# Tuning an antibody Fv against 3'-phosphatase, 5'-polynucleotide kinase

Our target is 3'-phosphatase, 5'-polynucleotide kinase: MSAENSGGLVNYYLVEVKHPQREEQPPYQAECEDIIEALELNFDEANIFKEIWRTARARQGTKKEGNTVLRAAQKIAHYASRILKRAQRNA

Our starting Fv, numbered sequentially along each chain: VH: EVTLKESGPALVKPTQTLTLTCTFSGFSLSTWPIGVGWIRQPPGKALEWLANINSNEPNLYNPSLKNRLTISKDTSKNQVVLTMTNMDPVDTATYYCARYKLDRYDVWGQGTMVTVSS VL: DIQMTQSPSSLSASVGDRVTITCLASEDIYDKLAWYQQKPGKAPKLLIYAADEVESGVPSRFSGSGSGTDYTLTISSLQPEDFATYYCQQNYNMKATFGGGTKVEIK

The predicted pose of the binder on its target:
Amino acid sequence: MSAENSGGLVNYYLVEVKHPQREEQPPYQAECEDIIEALELNFDEANIFKEIWRTARARQGTKKEGNTVLRAAQKIAHYASRILKRAQRNA
Amino acid sequence: EVTLKESGPALVKPTQTLTLTCTFSGFSLSTWPIGVGWIRQPPGKALEWLANINSNEPNLYNPSLKNRLTISKDTSKNQVVLTMTNMDPVDTATYYCARYKLDRYDVWGQGTMVTVSS
Amino acid sequence: DIQMTQSPSSLSASVGDRVTITCLASEDIYDKLAWYQQKPGKAPKLLIYAADEVESGVPSRFSGSGSGTDYTLTISSLQPEDFATYYCQQNYNMKATFGGGTKVEIK
């Protein structure tokens, strides 16, 4: 049954924007990968964004099993170092 | 619905150049982080990555085959083309194209069998 | 380049068995690991990405775990349709490397 399937969009990649800054915008659900696509984040940027997103959702109580603050920081540092290296080559 | 389909010759002679076309629908290569990759599989053997093309990043190639591969795109036709030079019988395989979405190949074509023989 | 060592190369199991398949990366791949299922004559099908994210429509008996260099695919209760070959694939730097595959056969 479809209820037995756990795959697909999961709660920790979804967040409700309760108080949008645009007055005419009602509250809405934001999906992490939709924002990655809309901002056209490159590979390194997208990976950092996902780690920040997941870490923030964990603080809000929507934790992914196995994720730690240290491991998230290590992944962010890895991809940030790739960004820095690329920027240094082009400078 | 996202679909991909491989097309090209079923038979190629040794030393010839193989040209494969991936025609896709349901997505656009002008939209990051979406890309297309090519993966091959010799009969009874493991999957082997060949190349990726993305909207805003340099093309990437399997280092062991880099001097033989060229990947290109035609976004107006929703097509990706792979060219592989100097074909050899060991290159006999099923060739797949697949949609690359950030960190995964989430939709695959059915594959096309290419035989390299005299 | 990253090397992926997948084990075992084959295994025999019965319907209902718990099956585990292992991938070892030659260096830290920062959880950028995917698992694919392939049945004879068919294209691979994505099961798991980012080490433990289950793809939409994939049965809950499939799960992924691991971090660093060691990763595992688990099938909690093997079903008749699960007899297939399984591949891991790393993508921590956009250059993909597949494991050698694990053929799961009926005992």

Every structure and binding effect here is computed, not measured.

## CDR-H3 and CDR-L1

We begin with VH R104Y. The arginine forms a salt bridge with target E33 and sits near the like-charged K50. Estimated affinity is lower than that of the parent, our best design so far, which we keep. The tyrosine cannot be placed reliably, but losing the salt bridge probably outweighs any relief from repulsion.

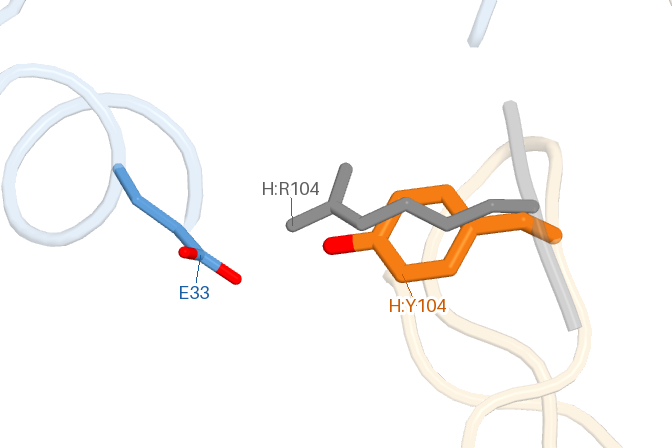
VH R104Y beside target E33, with the old side chain gray, the new one orange and the target blue. Here and below, any dashes link polar atoms that lie close in one sampled model; a bond that most other predictions lack is treated as absent in the text.

Next, VL Y30R replaces a ring resting against target K75 and H78. With this edit, the binder is predicted to fall far behind the parent. No trustworthy pose emerges, though a positive charge beside target R71 and K75 would plausibly be repelled.

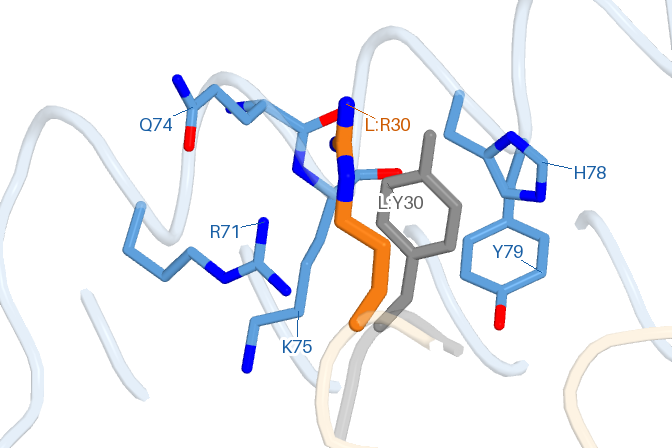
VL Y30R, overlaid on the parent's pose, near target R71, K75 and H78.

## CDR-L3 and its neighbors

Now take VL A50W/Y92M. The alanine has no lasting contact, while the tyrosine leans on target H78. The computed outcome is essentially no change, so the parent stays. Tryptophan reaches target Y13 and K50, and methionine trades H78 for a backbone hydrogen bond with Y79. Gains and losses may cancel.

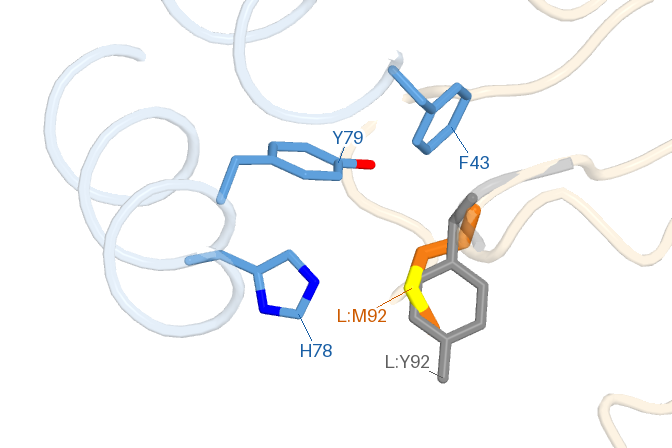
VL Y92M near target F43, H78 and Y79.

What about VH P33V with VL Y92D? The proline touches target I36 and E37, and the tyrosine, again, H78. Estimated affinity rises, and this candidate becomes the parent.

Valine rests on target I36. Aspartate hydrogen-bonds to target H78 and Y79, and engages R82 through a salt bridge and a backbone hydrogen bond. Charge pairing is a likely explanation, although neither edit is tested alone.

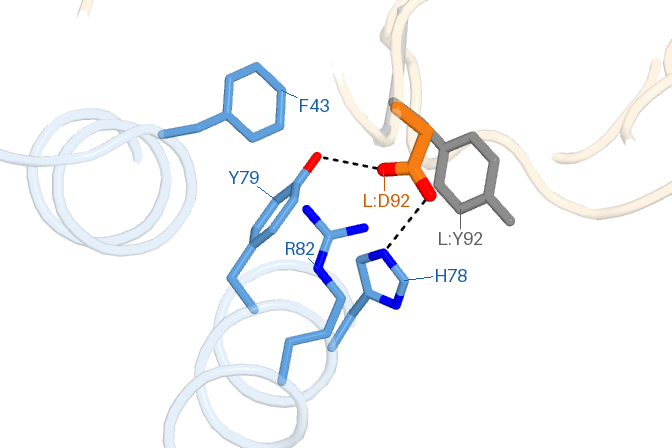
VL Y92D among target H78, Y79 and R82.

Consider VH D103Y with VL M94Y. In this parent, the aspartate only grazes target K50, and the methionine lies against F43. With both edits, the binder is expected to underperform, so we drop them.

VH Y103 contacts target F43, N47 and K50, but VL Y94 leaves F43 and merely brushes R82. Perhaps the new contacts cannot repay the loss of methionine packing and of an acid near target K50.

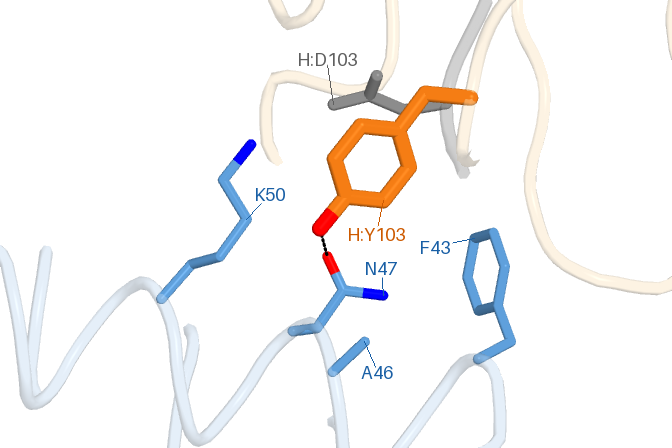
VH D103Y beside target F43, N47 and K50.

## Around target F43, H78 and Y79

VL Y30F removes the hydroxyl from the ring on target K75 and H78. Predicted binding is about the same, and we keep tyrosine. Phenylalanine preserves those contacts, suggesting that the ring does the work.

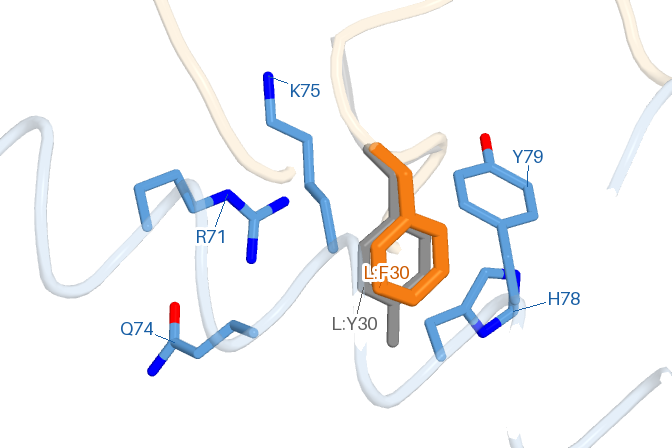
VL Y30F against target K75 and H78.

In VL K32N/K95P, the first lysine hydrogen-bonds to target N47, while the second has no stable partner. This candidate's affinity is estimated to exceed the parent's, and we carry both edits forward.

Asparagine settles against target F43 and hydrogen-bonds to Y79, while VH D103 also reaches F43. Proline makes no steady contact. Shedding positive charge near a basic surface may help, as may a stiffer CDR-L3, but we cannot divide the credit.

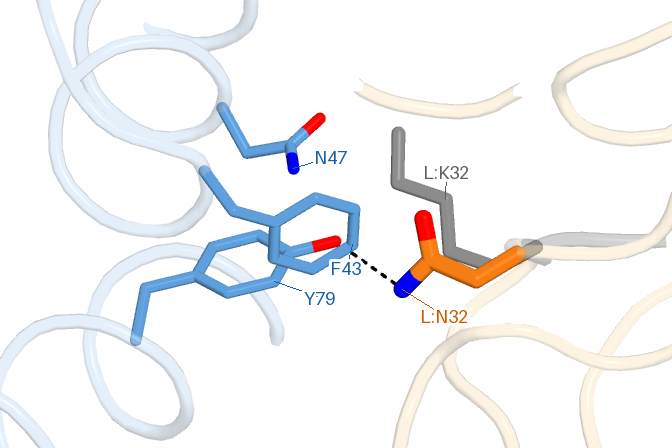
VL K32N with target F43, N47 and Y79.

VL N91A trims a residue that only skims target F43. With alanine there, the binder is predicted to trail the parent, so asparagine stays. Alanine skims F43 too, and the contacts leave this result unexplained.

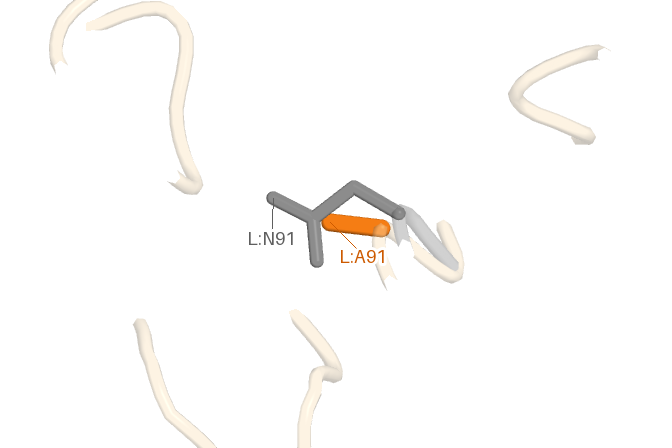
VL N91A, with no target residue close enough to draw.

## The acidic and basic patches

Over in CDR-H3, VH K101M/R104H replaces residues that form salt bridges with target E37 and E33, respectively. The modelled outcome is a decline, and we keep the parent.

Neither replacement holds a contact, and VH D103 loses its salt bridge to target K50. The loop apparently needs positive charge facing these acids.

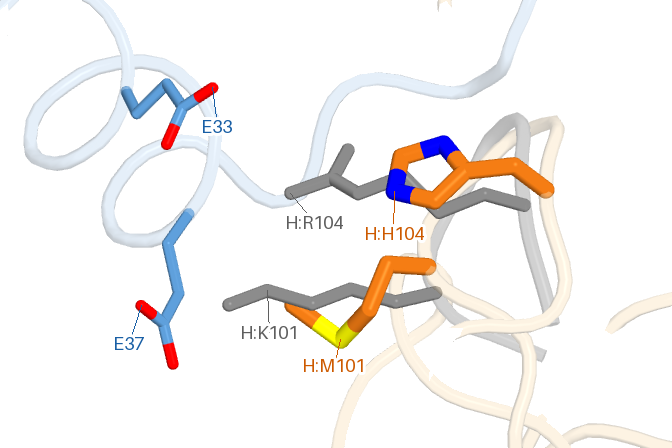
VH K101M/R104H opposite target E33 and E37.

Now VL Y30W/E53L. The tyrosine sits on target K75 and H78, with a backbone hydrogen bond to Y79. The glutamate hydrogen-bonds to target Y12 and pairs with K64. Estimated affinity is lower, so neither edit is kept.

Tryptophan spreads further, onto target R71 and Q74, while leucine touches Y13 and gives up the polar links. That loss may dominate, or the larger ring may fit less comfortably.

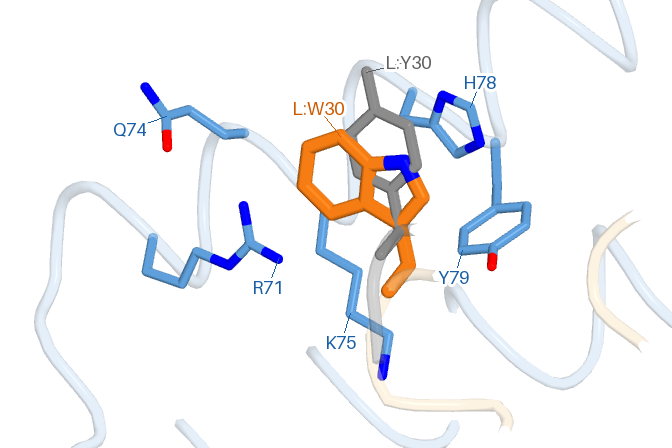
VL Y30W along target R71, Q74, K75, H78 and Y79.

The next candidate combines VH V33H with VL N32I. Valine now touches target E37, and asparagine contacts F43 and Y79. With this pair, the binder is expected to underperform, and the parent stands.

Histidine finds no steady partner. Isoleucine keeps target F43, but its side chain cannot hydrogen-bond to Y79. Either loss could be responsible.

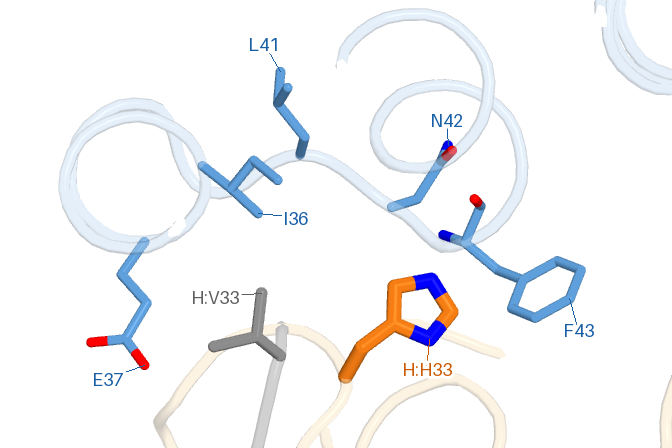
VH V33H near target I36 and E37.

VL D31E lengthens an acid that currently pairs with target K75. The predicted outcome is an improvement, giving us a new parent.

Glutamate forms salt bridges with target R71 and K75, although VL Y30 loses its backbone hydrogen bond with Y79. The extra methylene probably lets the charge sit better between these basic side chains.

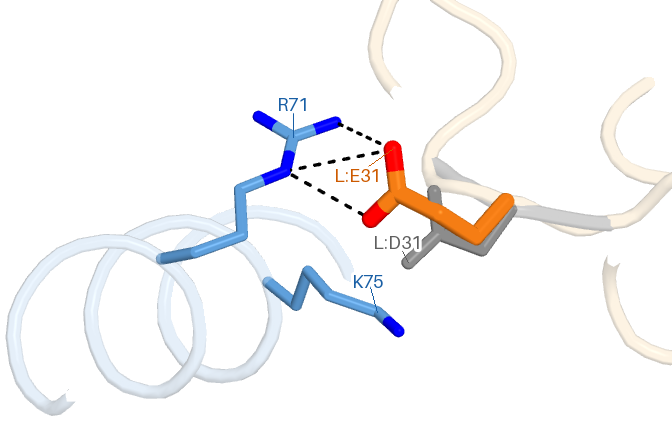
VL D31E beside target R71 and K75.

## From CDR-L2 across the interface

In VL E55Y/D92E, the original glutamate lightly touches target S6, G7 and G8, and the aspartate engages H78 and R82. Estimated affinity stays close to the parent's, so we adopt neither edit.

Tyrosine remains peripheral. VL E92 keeps the bonds to target H78 and R82 and adds Y79, suggesting that either acid can serve here.

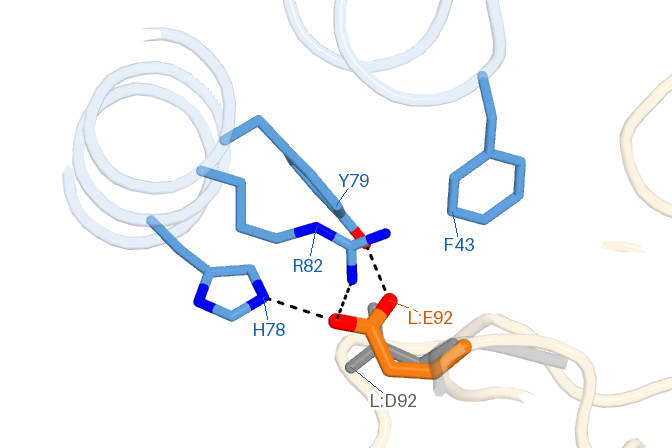
VL D92E among target H78, Y79 and R82.

VH R104F with VL Y30F alters the arginine paired with target E33 and the ring on K75 and H78. Carrying both, the binder is predicted to fare far worse, and we set it aside.

VL F30 retains its packing and adds target R71. VH F104 has no lasting contact, and the salt bridge from VH D103 to target K50 disappears. Since VL Y30F alone is neutral on an earlier parent, losing the arginine is the likelier cause.

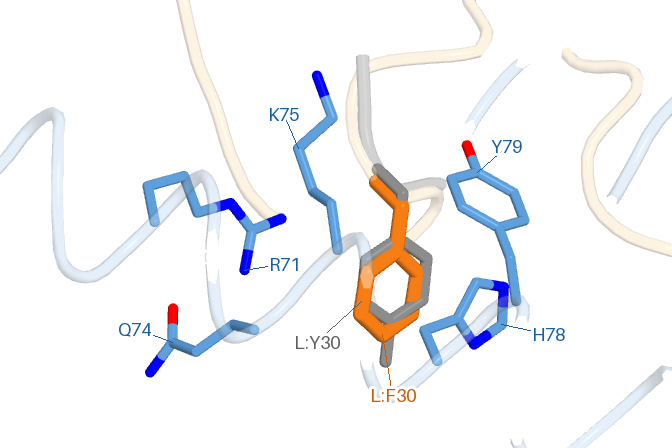
VL Y30F near target R71, K75 and H78.

Now take VH K101Y with VL V54L. The lysine pairs with target E33 and E37, while the valine touches G7 and shares a backbone hydrogen bond with G8. The computed outcome is little change, and the parent stays.

Tyrosine packs against and hydrogen-bonds to target E37. Leucine keeps G7 but loses G8, as VL V58 and S60 gain backbone bonds to target G7 and N5. These new contacts may compensate.

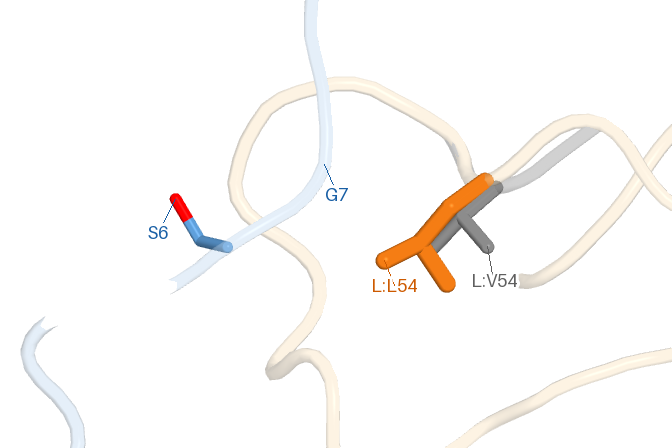
VL V54L beside target S6 and G7.

## What this target wants

Our best design carries VH P33V and VL D31E/K32N/Y92D/K95P. Its interface is confidently modelled, and its predicted binding is far better than the starting design's.

Here is its sequence: VH: EVTLKESGPALVKPTQTLTLTCTFSGFSLSTWVIGVGWIRQPPGKALEWLANINSNEPNLYNPSLKNRLTISKDTSKNQVVLTMTNMDPVDTATYYCARYKLDRYDVWGQGTMVTVSS VL: DIQMTQSPSSLSASVGDRVTITCLASEDIYENLAWYQQKPGKAPKLLIYAADEVESGVPSRFSGSGSGTDYTLTISSLQPEDFATYYCQQNDNMPATFGGGTKVEIK

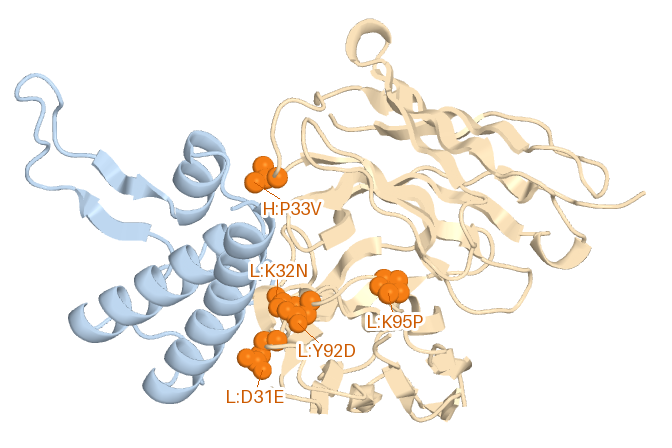
The final complex, with the target pale blue, the binder pale orange and side chains that differ from the start as orange spheres.

The predictions favor matching charge patch by patch. Facing target E33, keep arginine at VH 104, since every candidate replacing it falls behind. VH 101 looks more forgiving, accepting lysine or a tyrosine that still reaches target E37. Facing the target's basic residues, the predictions favor acids: glutamate at VL 31 for R71 and K75, either acid at VL 92 for R82, and probably VH D103 for K50 and VL E53 for K64.

They also favor tyrosine or phenylalanine at VL 30, against target K75 and H78, and asparagine at VL 91. Paired edits point more tentatively to asparagine at VL 32, bonding to target Y79, and a compact side chain at VH 33.

They argue against arginine at VL 30, and against giving up well-placed polar bonds simply to touch more of the target.